Client: My target is a bacterial HicB family protein: MMKYKGYVGVAQYDSEAEILHGEVMNIKDVVTFQATSVEELRIAFQESVDDYLDFCAERGEEPSKPYSGQLTLRISPENHQLITIAAYKAGKSLNQWIAEHIQQDAEKEVGTLI

My starting minibinder is: SKIRSFEIEIRQTGKTVFVRIIVEGKPYFYHAKLGGKLIVKARDGSLKPIPVESVESLNKKLIEFLRSQ

Predicted starting complex, target first:
């Protein structure tokens, strides 16, 4: 696990491609890099983060930050009551119930492309 | 089903090639070197290397790859 400018990078060896393939973790955007050695991997990670930030700044776009897992949700009073009852019937806290259902729906919709 | 829309933006600085691909509204960012490979993930989850020989050839290969998904 590598850290640079608040971003976290992880990598795995891919034997088919004979390369270390890296990804920046826990951010909205998909940011990848690759290298043929551990020393090069660290450099590639830092360069990929710098290039990503420069690209965002050049376009006037806010770069994605690592997700905290916390968010604010605004829903109708009717839906708030409904999910509260649903969580109670399931024997779960409201937060637990919401987190599980959001994960299930998100996994159905999110592709594994690229 | 097949990918319906995508956009590709490639920037070169020296030997470094930076790529942004937007697939159905979701952005993907890649950092690679000329003469190396850019690793993309296919719909089936497998990793596919794409040679980075020039910006023009990379763009063409990325279009072909995305259309095959």
């Amino acid at each position: 696990m590598m850290k640079y400018k608040g971003y976290v990078g992880v990598a795995q060896y891919d034997s088919e491609a004979e390369i270390l393939h890296g990804e920046v973790m826990n951010i909205k955007d998909v940011v990848t890099f690759q290298a043929t050695s551990v020393e090069e991997l660290r450099i590639a990670f830092q360069e990929s983060v710098d290039d990503y930030l420069d690209f965002c700044a050049e376009r006037g776009e806010e770069p994605s930050k690592p997700y905290s897992g916390q968010l604010t949700l605004r829903i109708s009073p009717e839906n708030h009551q409904l999910i509260t009852i649903a969580a109670y019937k399931a024997g779960k806290s409201l937060n637990q119930w919401i987190a599980e259902h959001i994960q299930q729906d998100a996994e159905k919709e999110v592709g594994t492309l690229i | 089903s097949k990918i319906r829309s995508f956009e590709i933006e490639i920037r070169q600085t020296g030997k470094t090639v930076f790529v942004r691909i937007i697939v159905e509204g979701k952005p993907y960012f890649y950092h690679a070197k000329l003469g190396g490979k850019l690793i993309v993930k296919a719909r089936d989850g497998s990793l596919k290397p794409i040679p980075v020989e020039s910006v023009e050839s990379l763009n063409k290969k990325l279009i072909e790859f995305l259309r095959s998904q």

Where do they meet?

Consultant: The binder's third strand pairs with a target strand at Val30 and Thr32. On one side, the binder covers a target helix bearing Glu47, Asp51, Tyr52 and Phe55; on the other, it reaches the target's sheet at Ile19 and His21. Every structure and binding outcome here is computed, with nothing measured.

Client: Is p.Ile3Met bad news for binding?

Consultant: No, the prediction is neutral. Binder Ile3 sits in a loop without a lasting target contact. The mutant's placement is uncertain, so I can't say what methionine does there.

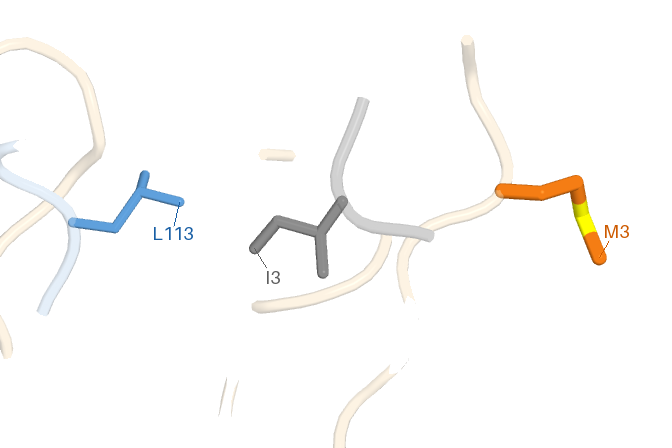
The p.Ile3Met mutant overlaid on the earlier pose near target Leu113, with the old side chain gray, the new one orange and the target blue. Dashes in these pictures mark polar contacts in a single prediction; the text follows the consensus of the predictions, so the two can differ.

Client: Would you label p.Ala42Ser a gain, a loss or neutral?

Consultant: Neutral, as modelled. Ala42, on the binder's fourth strand, only grazes target Leu113, and the more polar serine finds no regular partner.

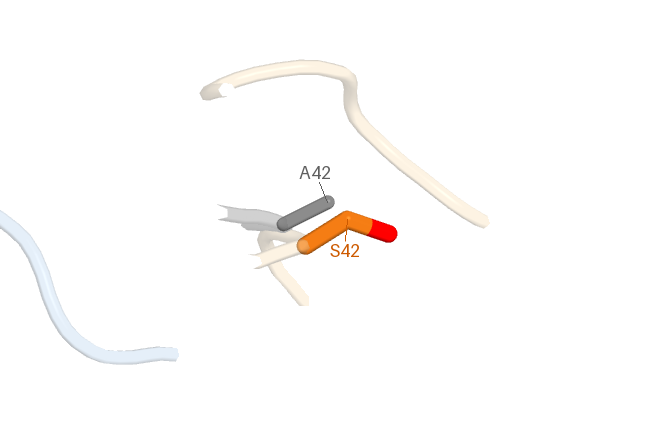
The p.Ala42Ser substitution, with no target residue near enough to draw.

Client: Tag p.Tyr30Trp for me: better, worse or tie?

Consultant: A predicted tie. The larger ring on the third strand rests against target Thr32 instead of Ile114, and binder Tyr28 also leaves that isoleucine.

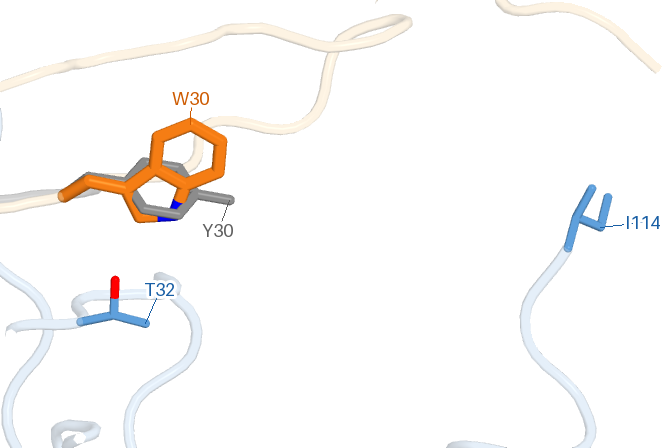
The p.Tyr30Trp substitution beside target Thr32 and Ile114.

Client: If I introduce p.Arg43Pro, does binding go down?

Consultant: No, it is expected to hold steady. The loop arginine brushes target Thr112 and Leu113, which proline no longer does. Binder Lys41 gains a salt bridge to target Glu23, without apparent net benefit.

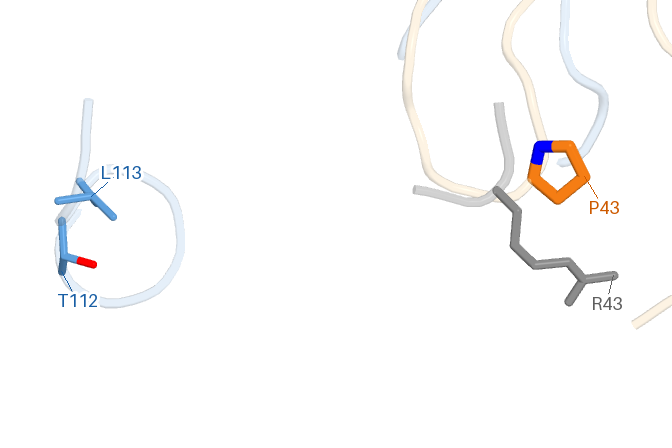
The p.Arg43Pro substitution near target Thr112 and Leu113.

Client: Frankly, is p.Glu9Phe with p.Tyr30Trp bad news?

Consultant: No, it's neutral news in the prediction. On the binder's first strand, Glu9 lies against target Phe55 and pairs with target Arg59; phenylalanine keeps neither contact. The tryptophan again trades target Ile114 for Thr32.

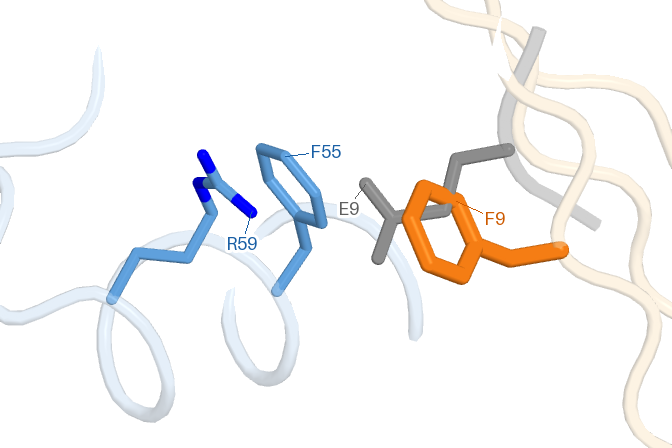
The p.Glu9Phe substitution with target Phe55 and Arg59.

Client: Gain, loss or neutral for p.Arg11His plus p.Gln69Val?

Consultant: Computed as neutral, though the mutant has no reliable placement. Binder Arg11, on the first strand, touches target Phe55 and forms a salt bridge with target Glu58, while the terminal glutamine has no settled contact. What their replacements touch is unknown.

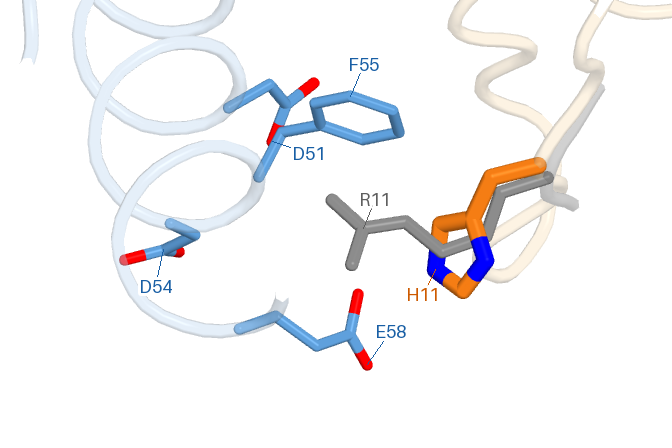
The p.Arg11His substitution with target Asp51, Asp54, Phe55 and Glu58.

Client: Is p.Ile39Lys better, worse or a tie?

Consultant: A predicted tie, again with doubtful geometry. Ile39, on the binder's fourth strand, nestles against target Ile19, His21 and Gln34. The tie is weak evidence that a charge fits there. The starting sequence remains the best design so far.

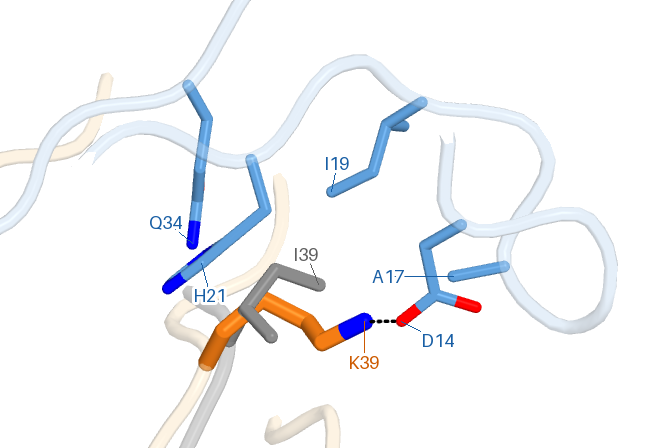
The p.Ile39Lys substitution among target Ile19, His21 and Gln34.

Client: So if I introduce p.Phe29Ile, does binding go down?

Consultant: No, predicted binding goes up sharply. This third-strand position keeps its backbone pairing with target Val30 and Thr32 and its packing against target Val31, Tyr52 and Phe55. It exchanges target Asp29 for Asp51 and adds a hydrogen bond to target Thr32.

The binder also shifts, and its Arg11 switches from target Glu58 to Asp51. A compact, strand-favoring side chain probably seats better here than a ring. We carry this substitution forward.

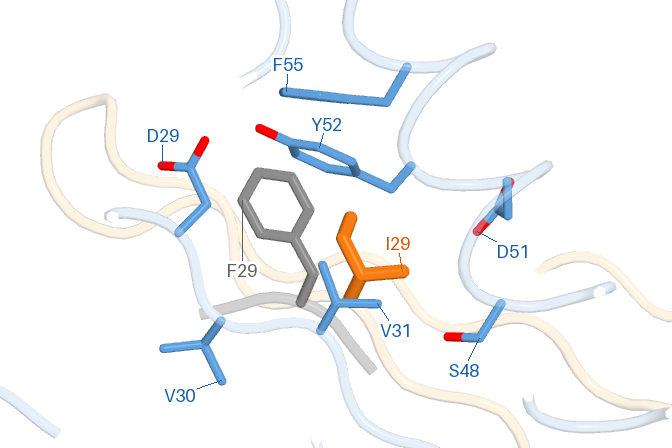
The p.Phe29Ile substitution among target Val31, Asp51, Tyr52 and Phe55.

Client: Is adding p.Pro27Val and p.Pro51Glu bad news?

Consultant: No, good news: modelled binding rises. On the third strand, binder Val27 retains proline's contacts with target Asp29 and Phe55, reaches target Tyr52, and hydrogen-bonds through its backbone to target Asp29 and Val30. Proline lacks the amide hydrogen used in strand pairing, which may explain the gain. Binder position 51, on the fifth strand, has no persistent contact either way. This mutant can't separate their effects, and both stay.

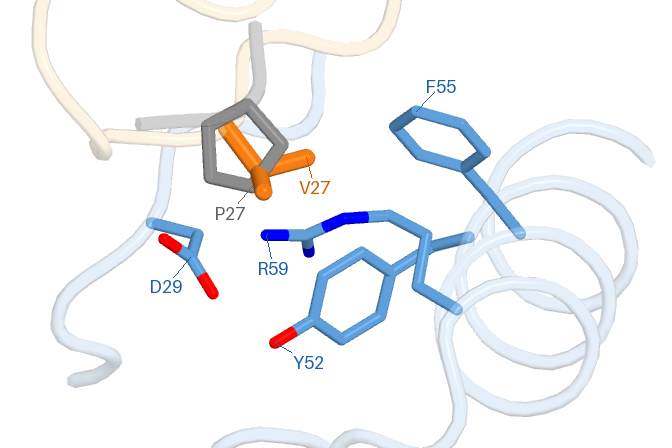
The p.Pro27Val substitution with target Asp29, Tyr52, Phe55 and Arg59.

Client: How would you label p.Ile22Val with p.Leu47Ala?

Consultant: A large predicted loss. Ile22, on the binder's second strand, leans on target Phe55 and Arg59, and the shorter valine loses both. On the fifth strand, alanine keeps only a faint touch of target Asp14, where leucine also skims target Gln12 and His21. Either shortening could be responsible.

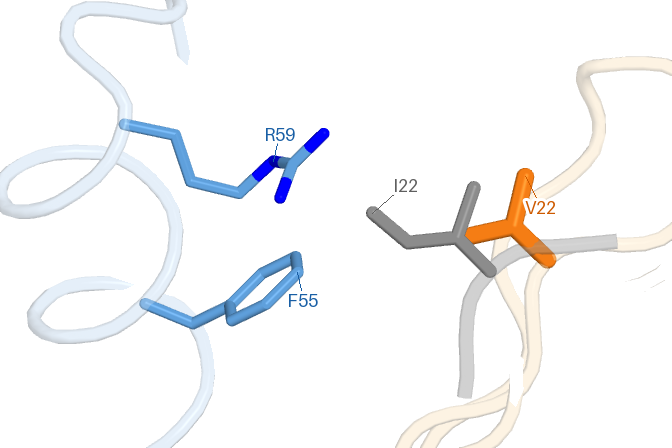
The p.Ile22Val substitution beside target Phe55 and Arg59.

Client: Better, worse or tie for p.Leu38Thr?

Consultant: Much worse, by prediction. Both fourth-strand residues merely graze target Gln34, so direct contact doesn't explain it. Elsewhere, binder Val27 loses target Tyr52, and binder His31 stops packing against target Glu47. Leucine may support the binder's own fold.

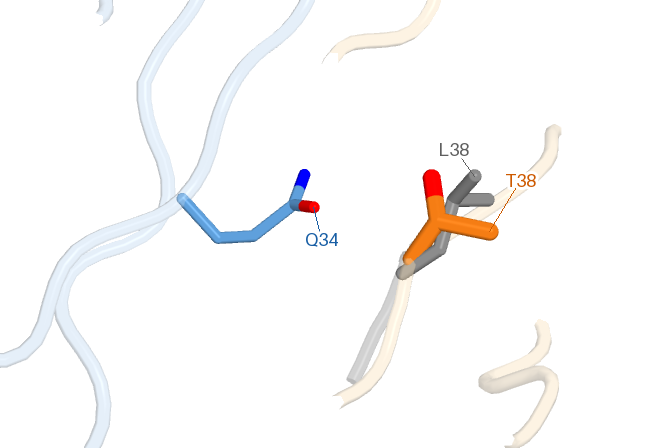
The p.Leu38Thr substitution near target Gln34.

Client: With p.Val19Lys and p.Tyr30Leu, does binding go down?

Consultant: Yes, it is predicted to drop steeply. The second-strand valine's light touch on target Asp51 disappears, while binder position 30 stays marginally in contact with target Thr32. Binder Ile29 loses a hydrogen bond to that threonine. Lysine might disturb the binder's core, but neither substitution is isolated.

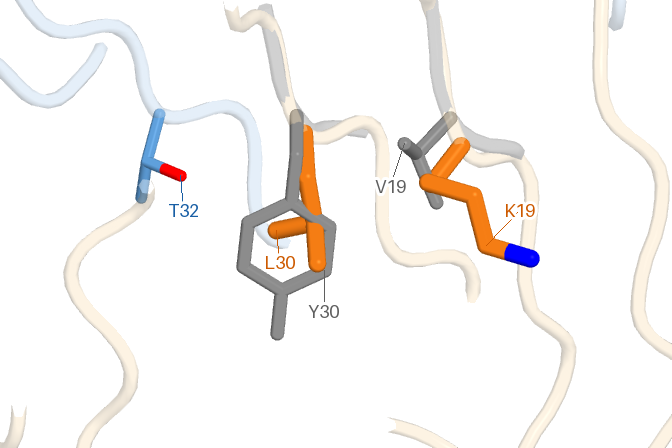
The p.Tyr30Leu and p.Val19Lys substitutions with target Thr32.

Client: Real talk, is p.Ile39Leu bad news?

Consultant: No, good news: computed binding improves. Leucine keeps isoleucine's contacts with target Ile19 and His21, extends to target Asp14 and Ala17, and adds a backbone hydrogen bond to target Gln34. Branching farther from the backbone seems to suit this patch. Binder Lys41 also pairs with target Glu23, and binder Leu47 settles against target His21. This becomes the best design so far.

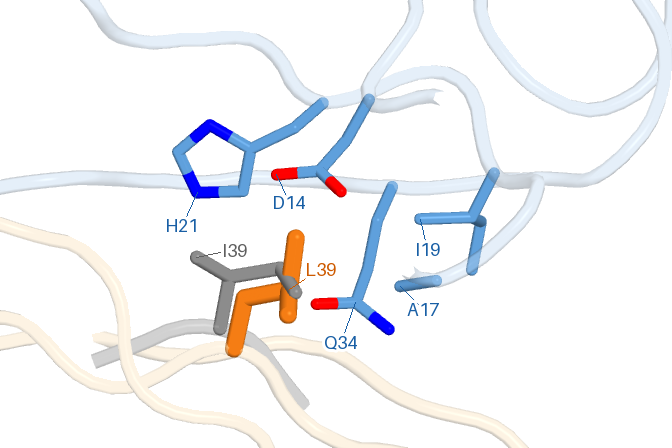
The p.Ile39Leu substitution among target Asp14, Ala17, Ile19, His21 and Gln34.

Client: Label p.Leu38Glu plus p.Leu39Val: gain, loss or neutral?

Consultant: A heavy loss in the prediction. Of the patch leucine covers, valine keeps only target His21. Glutamate still just brushes target Gln34, but puts a charge where the binder's fold may need a hydrophobic residue. Both could contribute.

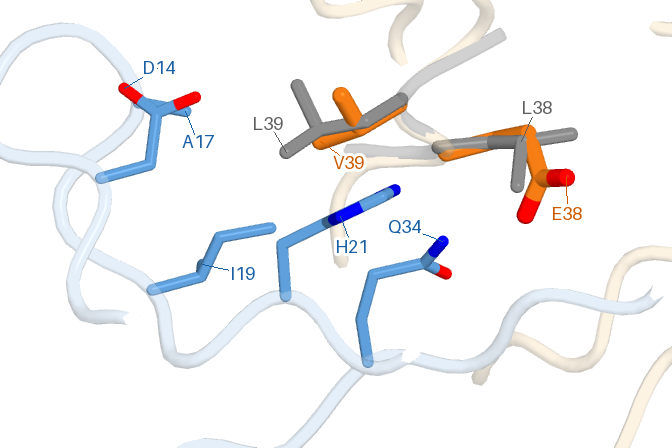
The p.Leu39Val and p.Leu38Glu substitutions with target Asp14, Ala17, Ile19, His21 and Gln34.

Client: Which tag does p.Val27Pro get?

Consultant: Worse, as modelled. Proline still meets target Asp29 and Phe55, but gives up target Tyr52 and the backbone hydrogen bonds. Because binder Glu51 stays in place, this reversal supports a benefit from the valine itself.

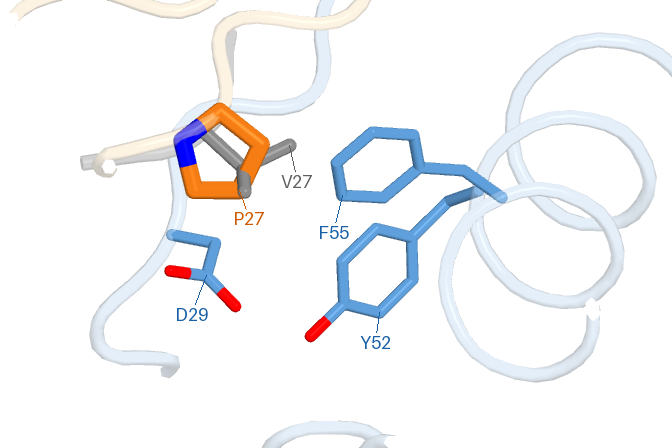
The p.Val27Pro substitution beside target Asp29, Tyr52 and Phe55.

Client: If I introduce p.Ile29Phe, does binding fall?

Consultant: Yes, it is expected to drop. Phenylalanine keeps the same partners, but its neighbors suffer: binder Arg20, Ile22 and Val27 lose packing against target Asp51, Arg59 and Tyr52, respectively. The ring may hold them away from the helix.

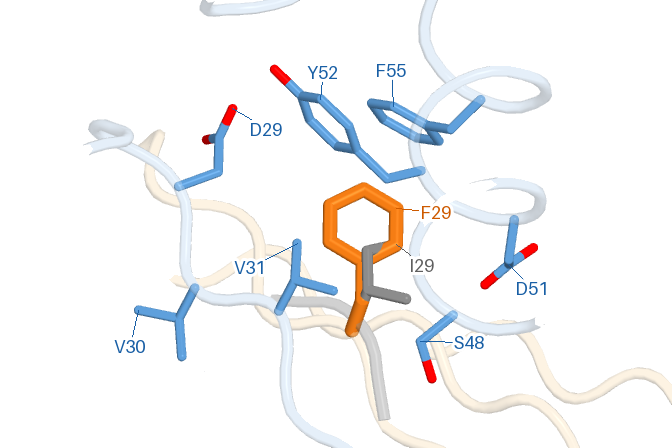
The p.Ile29Phe substitution among target Val31, Asp51, Tyr52 and Phe55.

Client: And is p.Ile29Tyr bad news?

Consultant: Yes, predicted binding suffers badly. Tyrosine preserves the strand pairing and hydrophobic partners and adds target Asp29, but loses the additional hydrogen bond to target Thr32. Binder Arg20 loses its salt bridges to target Asp51 and Glu58, although binder Glu9 regains target Arg59. Aromatic bulk again appears to rearrange the interface.

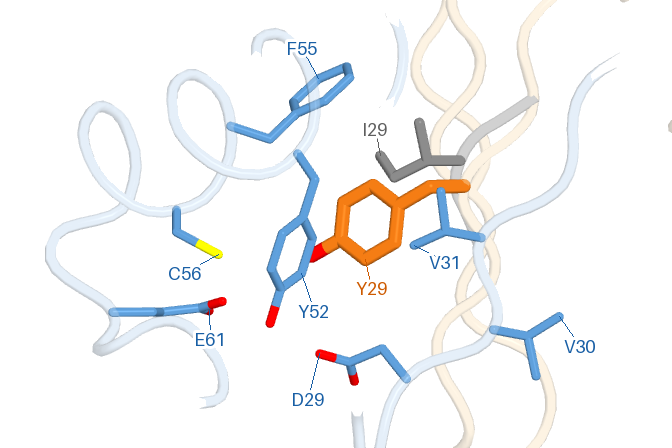
The p.Ile29Tyr substitution among target Asp29, Val31, Tyr52 and Phe55.

Client: Is p.Leu38Gly a gain, a loss or neutral?

Consultant: A large computed loss. The glancing contact with target Gln34 persists. Binder His31 gains backbone pairing but stops packing against target Glu47, and binder Lys37 loses its hydrogen bond to target Gln34. Like threonine and glutamate, glycine may deprive the fold of hydrophobic support.

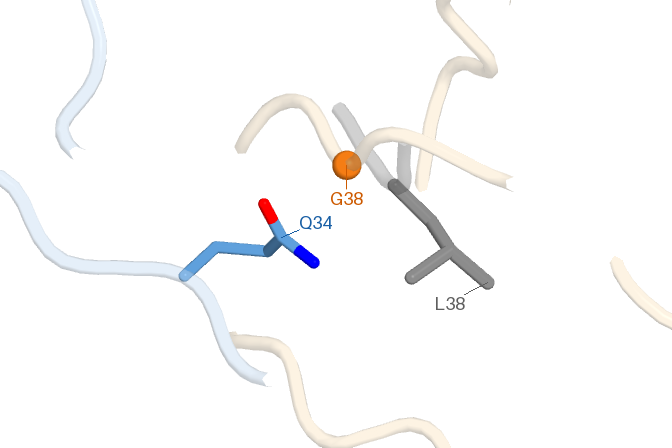
The p.Leu38Gly substitution near target Gln34.

Client: Tag p.Leu47Ile: better, worse or tie?

Consultant: Worse, in the prediction. The fifth-strand leucine rests on target His21, whereas isoleucine only skims target Asp14. Binder Ile29 also loses target Phe55. The two side chains are the same size, so shape is the likely cause.

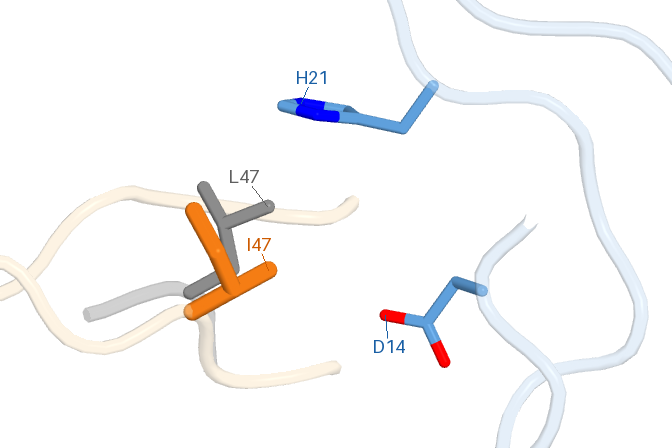
The p.Leu47Ile substitution beside target Asp14 and His21.

Client: Which design is best overall?

Consultant: The one combining p.Pro27Val, p.Phe29Ile, p.Ile39Leu and p.Pro51Glu. It is predicted to bind far better than the start, with a confidently modelled interface.

Its sequence is: SKIRSFEIEIRQTGKTVFVRIIVEGKVYIYHAKLGGKLLVKARDGSLKPIEVESVESLNKKLIEFLRSQ

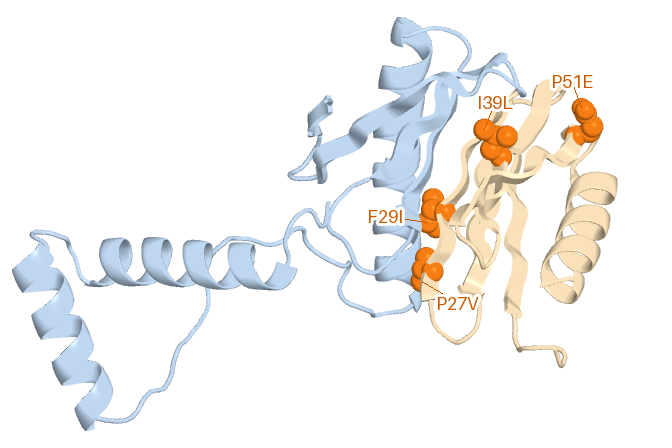
The whole final complex, with the target pale blue, the binder pale orange and side chains that differ from the start as orange spheres.

Client: What does this target want from a binder?

Consultant: The predictions favor a strand that pairs with target Val30 and Thr32 while presenting compact hydrophobic side chains to target Tyr52 and Phe55. That means valine at binder position 27, with its backbone free to hydrogen-bond, and isoleucine at 29.

Along the target helix, the favored design sets binder Ile22 against target Phe55 and Arg59, and meets the acidic residues with polar partners. Binder Arg11 and Arg20 pair with target Asp51, binder Arg20 also reaches target Glu58, and binder His31 hydrogen-bonds to target Glu47, though their individual value isn't established. On the target's sheet, the predictions prefer leucine to isoleucine at binder positions 39 and 47, both against target His21.

They also favor keeping binder Leu38, despite its slight contact with the target. They disfavor proline at binder position 27, aromatic rings at 29, and tiny or polar residues at 38. Shortening binder Ile22 or Leu39, or charging binder Val19, also looks risky, though each of those appears only alongside another substitution.